Researcher: The target is a bacterial cupin domain-containing protein: MADETIFDIAELAATLPATSETMLRDLRLVDREAASCRIFRTYRPVPLHFHVSCDEYLYVLQGRAMFQIGDAEPREVGPGMLIYFPKRTVHGMPALLEEPFVVLAIDTPRRPIDDVTFVDPADGDAKTFIATNALERIYG

The starting nanobody, numbered sequentially, is: EVQLVESGGGLVQAGGSLRLSCAASGSLSRIFFMGWYRQAPGKQRVVVASIKNDGTAYYSNSVKGRFTISRDNAKNTVYLQMNSLKPEDTAVYYCWLYDLSRGTYWGQGTQVTVSS

Here is the predicted structure of the unmutated complex.
Amino acid sequence: MADETIFDIAELAATLPATSETMLRDLRLVDREAASCRIFRTYRPVPLHFHVSCDEYLYVLQGRAMFQIGDAEPREVGPGMLIYFPKRTVHGMPALLEEPFVVLAIDTPRRPIDDVTFVDPADGDAKTFIATNALERIYG
Amino acid sequence: EVQLVESGGGLVQAGGSLRLSCAASGSLSRIFFMGWYRQAPGKQRVVVASIKNDGTAYYSNSVKGRFTISRDNAKNTVYLQMNSLKPEDTAVYYCWLYDLSRGTYWGQGTQVTVSS
């Protein structure tokens, strides 16, 4: 984690499981005061929510989804696209189009594990939103 | 109150066809997406096909070329024509929609069983 500087993103993304009880699962590759860098997989549509601590940069690695910012109509996102929004921006993923949907995410500054607020509290909370998997690696 | 009512599920032999339909009713403003997810025993609910209000259709790789999604905006109804069915298509199929003002709604599911 803090000691690692070079990551094989494709190899690490492949370790995320095929199923999840949470909407998302991620791996935290870097988690320092200045930023958290994560790979996440989305397992089901994600209702509108926001984060209070961090801006978010999302680079789509695999799959396709509909992504919504605020009240704008959802738009299709897929591999090679970068999505950016500042903190407190309402966003969501109302539809998965091709699975698995896998994203490289950078949060600036770092995102605390529990930093999620759903617009409708009945849609979820930090416990239902995301679970963090341990990195599995062998280093020489 | 929003309701999604699926129909058309059942038992079919491999190579056969089924047509699913799902009618949406209730207090909806603008249905942007309609579509189908499925859940096989012991597996995640996963996307099968989706269709936008403008008719643009999206398919998972596992069903491309075999399934066709369509919708009738006047009836708020989505259809899934499933051809060349395989045992691997056995699942509960869930209708869903995304309304721009009201969010996501799911149907109760309809069983599709494909025997070998």

Where does it sit?

Modeller: Across target strands bearing M66, Q68, E76 and A95 to E98, and loops bearing P45, E73, P74 and P94. Its CDR loops and framework both make contact. All structures and binding effects here are computed, not measured, and may be mistaken.

Researcher: Is binding gained or reduced with Y58→D and Y59→D in CDR2?

Modeller: Greatly reduced, by prediction. Y58 hydrogen-bonds to target E76 and lies against L97, which Y59 only grazes. With both aspartates, no reliable pose emerges. Added negative charge near target E76 may be responsible.

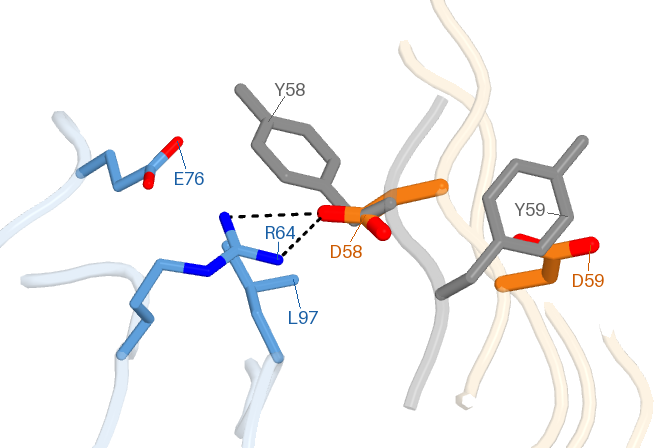
Y58→D and Y59→D near target R64, E76 and L97, with old side chains gray, new ones orange and target residues blue. Dashes in these pictures mark polar contacts in a single prediction; the discussion ignores those that don't recur across predictions.

Researcher: Would ordering Y59→P with CDR3's W96→Y give me a better binder?

Modeller: Yes, a better predicted binder. Y96 rests on target A95 as tryptophan did, and P59 brushes target E98. Framework N61 gains packing and a backbone hydrogen bond with E98, perhaps because proline reshapes the intervening backbone, though neither change is tested alone. Both carry forward.

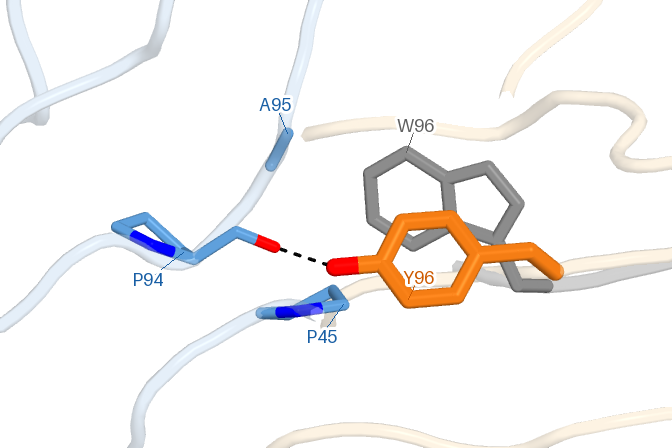
W96→Y near target P45, P94 and A95.

Researcher: What does Y98→R in CDR3 do to affinity?

Modeller: It lowers predicted affinity sharply. Y98 hydrogen-bonds to target Q68 and packs against P94, while arginine leaves no convincing pose. A flexible, charged chain seems a poor substitute for that ring.

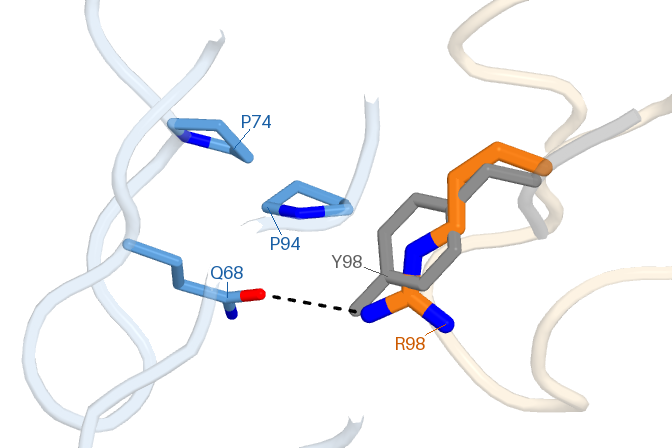
Y98→R near target Q68, P74 and P94.

Researcher: Is binding gained or reduced with S50→F in CDR2?

Modeller: Reduced, in the prediction. Serine scarcely reaches target L96 and L97. Phenylalanine presses against A95 and L97, but binder N61 loses its hold on target E98, so the extra bulk may disturb the fit.

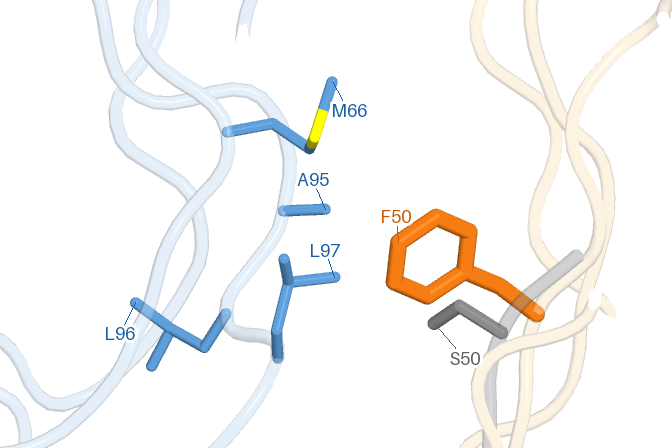
S50→F near target M66, A95, L96 and L97.

Researcher: Would Y58→K with Y98→M be a better binder to order?

Modeller: No, it is expected to be much worse. K58 forms a salt bridge with target E76 but gives up the ring's packing on E76 and L97. M98 touches target P74 and P94 without the hydrogen bond to Q68. Pairing charges apparently cannot offset these losses.

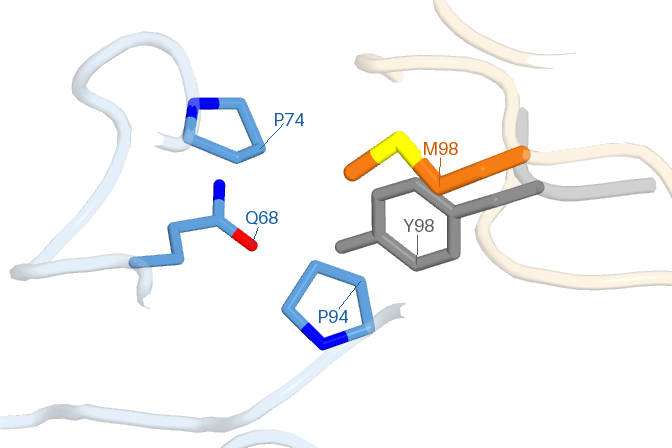
Y98→M near target Q68, P74 and P94.

Researcher: How does L100→P in CDR3 affect affinity?

Modeller: Modelled affinity falls. Leucine leans on target P74, whereas proline keeps no stable contact. Its short ring probably cannot reach, and may also constrain the loop.

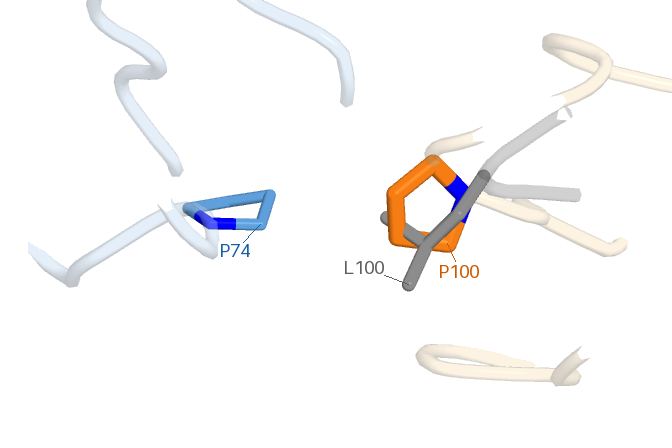
L100→P near target P74.

Researcher: Is binding gained or reduced with CDR1's F33→L plus Y58→W?

Modeller: Gained, by a large predicted margin. L33 keeps contact with target M66 but lets go of A95. W58 packs on target E76 and L97 as tyrosine did, reaches M66 too, and hydrogen-bonds to E76. Binder N61 adds a hydrogen bond to target E98. The broader ring plausibly covers this patch better, but the changes share the credit. Both join the best design so far.

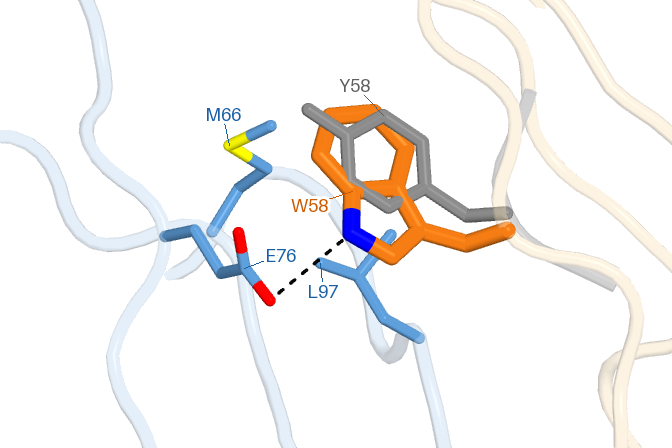
Y58→W near target M66, E76 and L97.

Researcher: Would ordering P59→E with Y98→M improve on that?

Modeller: No, the prediction is a worse binder. Like proline, E59 hardly touches target E98, though it brings a like charge close, and binder N61 stops packing there. M98 retains target P74 and P94 but cannot match tyrosine's bond to Q68. Either change could be responsible.

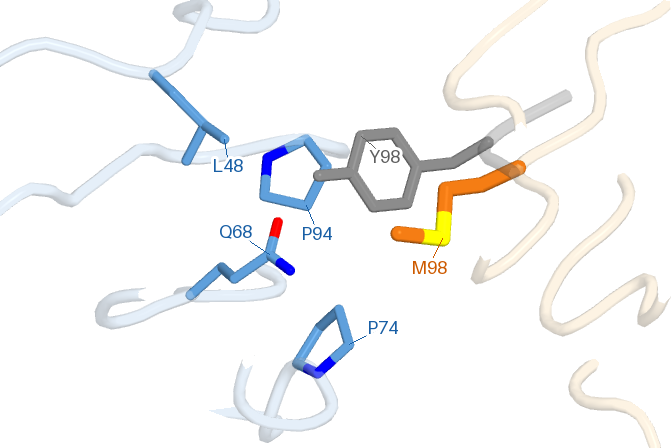
Y98→M near target L48, Q68, P74 and P94.

Researcher: What does T104→S in CDR3 do to affinity?

Modeller: It raises computed affinity. Threonine only skims target P94 and serine makes no lasting contact, so the position's own contacts don't explain it. Elsewhere, binder Y96 trades target A95 for P45 and a hydrogen bond to the P94 backbone. Binder L33 moves onto A95, and both L33 and W58 leave target M66. Removing a methyl group may let the interface resettle. S104 is kept.

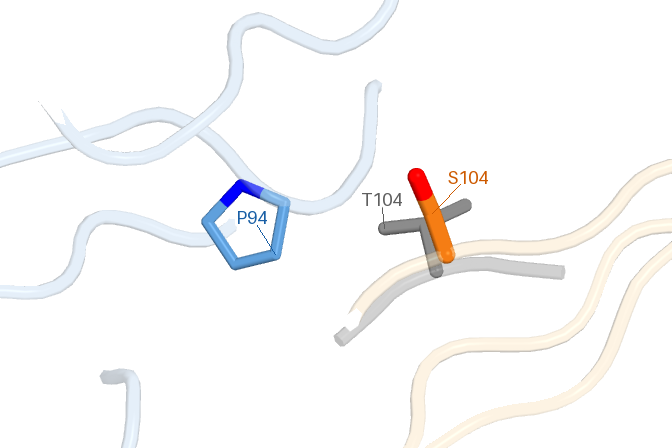
T104→S near target P94.

Researcher: Is binding gained or reduced by restoring the originals with P59→Y and Y96→W?

Modeller: Predicted binding is heavily reduced. Y59 has no steady contact, and W96 sits on target A95, abandoning P45 and P94. The pose shifts, breaking hydrogen bonds from binder Y37 to the target L96 backbone and from binder N61 to target E98. This supports the earlier pair without separating its members.

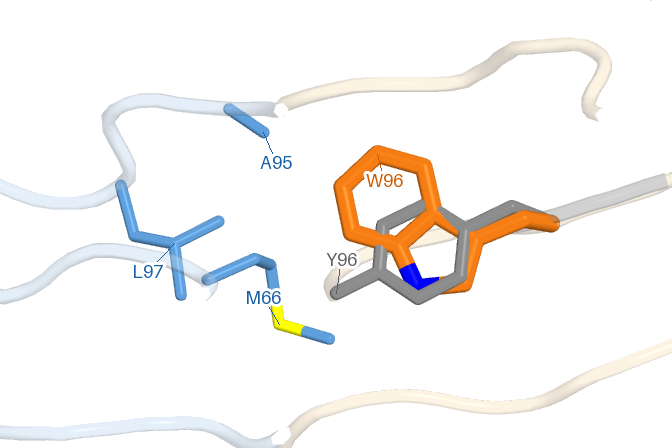
Y96→W near target M66, A95 and L97, with the old binder overlaid on the new pose.

Researcher: Would ordering CDR1's F32→Q with Y96→L get me a better binder?

Modeller: No, a far worse one in the model. F32 covers target M66, E73 and P74, while glutamine just brushes L97. L96 on the binder meets target M66 instead of P45 and P94. The nanobody docks differently, suggesting that one or both rings help position it.

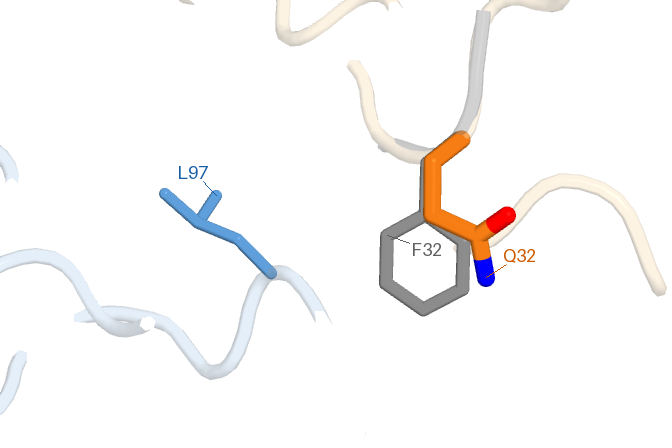
F32→Q near target L97, with the old binder overlaid on the new pose.

Researcher: What do Y96→W and Y98→F do to affinity?

Modeller: They cut expected affinity substantially. Both tyrosines' hydrogen bonds, to the target P94 backbone and Q68, disappear. In a shifted pose, W96 lies on target M66 and A95, and F98 on E76 and L97. Aromatic character alone seems insufficient.

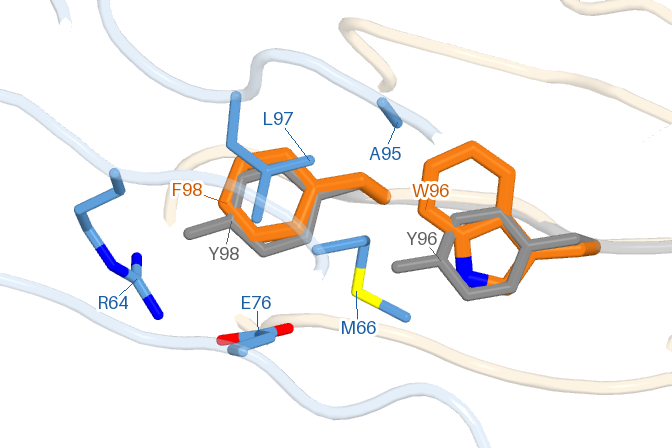
Y98→F and Y96→W near target R64, M66, E76, A95 and L97, with the old binder overlaid on the new pose.

Researcher: Is binding gained or reduced with W58→L and Y98→G?

Modeller: Strongly reduced, as modelled. L58 keeps target L97 but loses E76, and glycine leaves only a faint touch on target P94, with no bond to Q68. Binder K52 gains a salt bridge to E76, apparently too little to replace two rings.

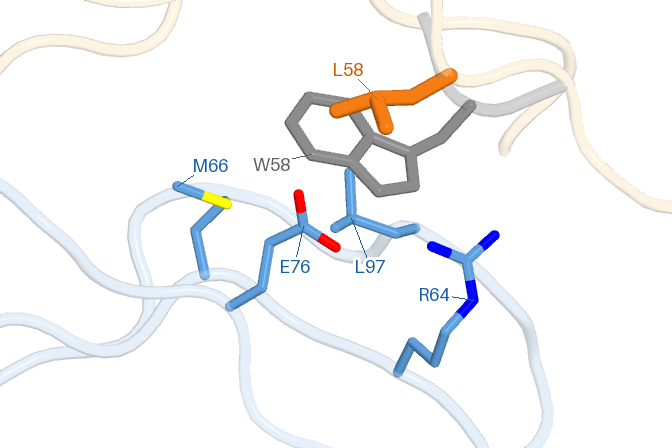
W58→L near target R64, M66, E76 and L97.

Researcher: Would L33→R be a better binder to order?

Modeller: No, it is predicted to be far worse. Leucine nestles against target A95, and with arginine the complex has no dependable pose. That nonpolar spot probably accommodates a long, charged side chain poorly.

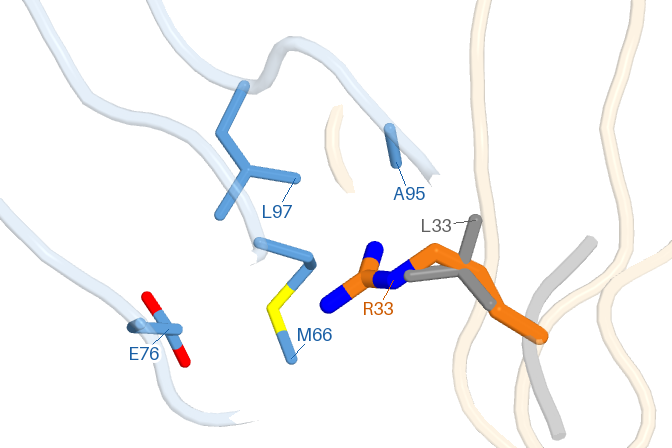
L33→R near target M66, E76, A95 and L97.

Researcher: What does Y98→Q do to affinity?

Modeller: Computed affinity drops steeply. Glutamine still contacts target P94 but misses Q68, and binder L33 slips off target A95. Hydrogen-bonding ability seemingly needs tyrosine's reach and rigidity to be useful here.

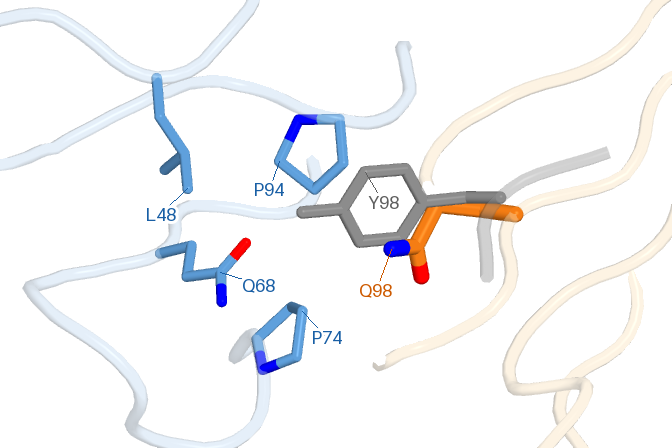
Y98→Q near target L48, Q68, P74 and P94.

Researcher: Is binding gained or reduced with F32→A and Y98→W?

Modeller: Reduced, according to the prediction. In a different pose, A32 loses phenylalanine's contacts with target M66, E73 and P74, merely grazing L97. W98 leaves target Q68 and P94 for R64, E76 and L97. Either the lost ring or the enlarged one could drive the move.

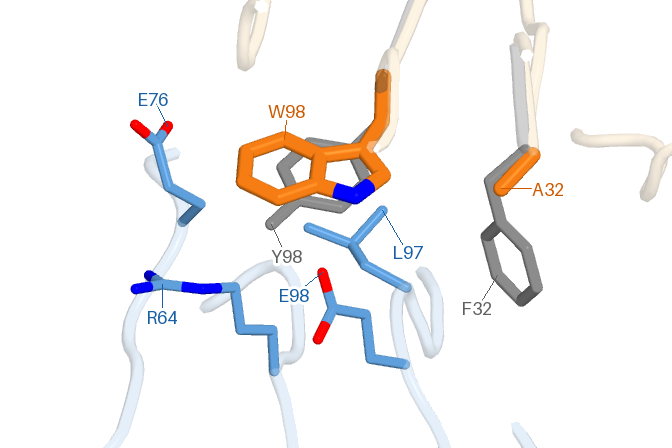
Y98→W and F32→A near target R64, E76, L97 and E98, with the old binder overlaid on the new pose.

Researcher: Would ordering F32→Y with W58→V give me a better binder?

Modeller: No, a much worse predicted binder. Y32 preserves phenylalanine's contacts and adds a hydrogen bond to the target P74 backbone. V58 keeps target L97 but loses both packing and hydrogen bonding with E76. That loss is the likelier cause, though neither change is isolated.

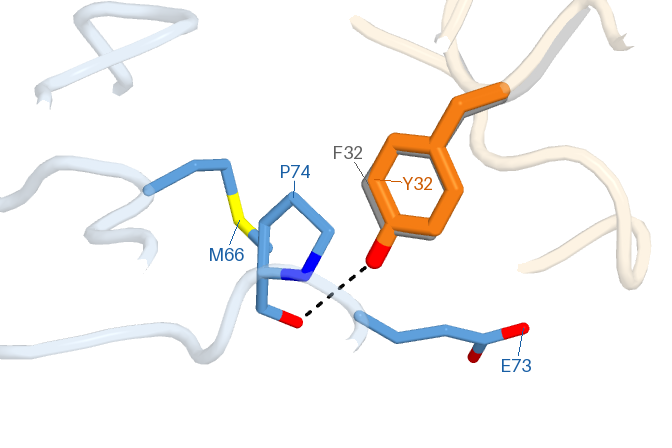
F32→Y near target M66, E73 and P74.

Researcher: Which design comes out best overall?

Modeller: The one carrying F33→L, Y58→W, Y59→P, W96→Y and T104→S. It has a confidently modelled interface and is predicted to bind far better than the start: EVQLVESGGGLVQAGGSLRLSCAASGSLSRIFLMGWYRQAPGKQRVVVASIKNDGTAWPSNSVKGRFTISRDNAKNTVYLQMNSLKPEDTAVYYCYLYDLSRGSYWGQGTQVTVSS

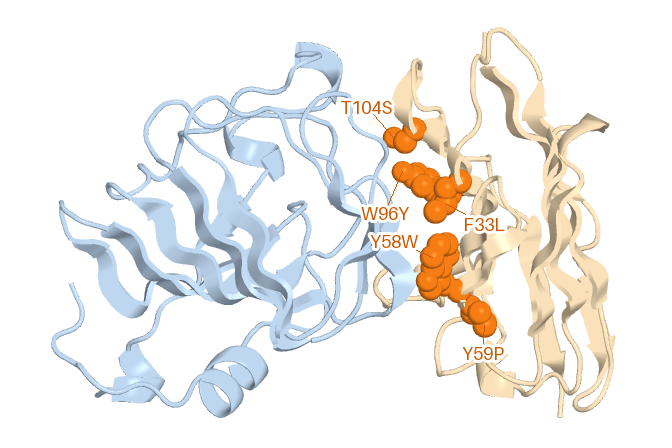
The final complex, target pale blue and binder pale orange, with side chains that differ from the start as orange spheres.

Researcher: So what does this target want from a binder?

Modeller: The predictions favor rings that both pack and hydrogen-bond: W58 at target E76 and L97, Y96 at target P45 and the P94 backbone, and Y98 at target Q68 and P94. Every variant replacing Y98 fares worse.

They also favor nonpolar packing from F32 on target M66, E73 and P74, L33 on target A95, and L100 on target P74, along with small serines at binder positions 50 and 104. P59 accompanies binder N61's grip on target E98, and framework Y37, Q44, V47 and W106 supply further contacts.

They disfavor arginine at binder positions 33 and 98, phenylalanine at 50, proline at 100, and combinations that remove the ring at 58. A new salt bridge or hydrogen bond does not rescue any variant that gives up that ring.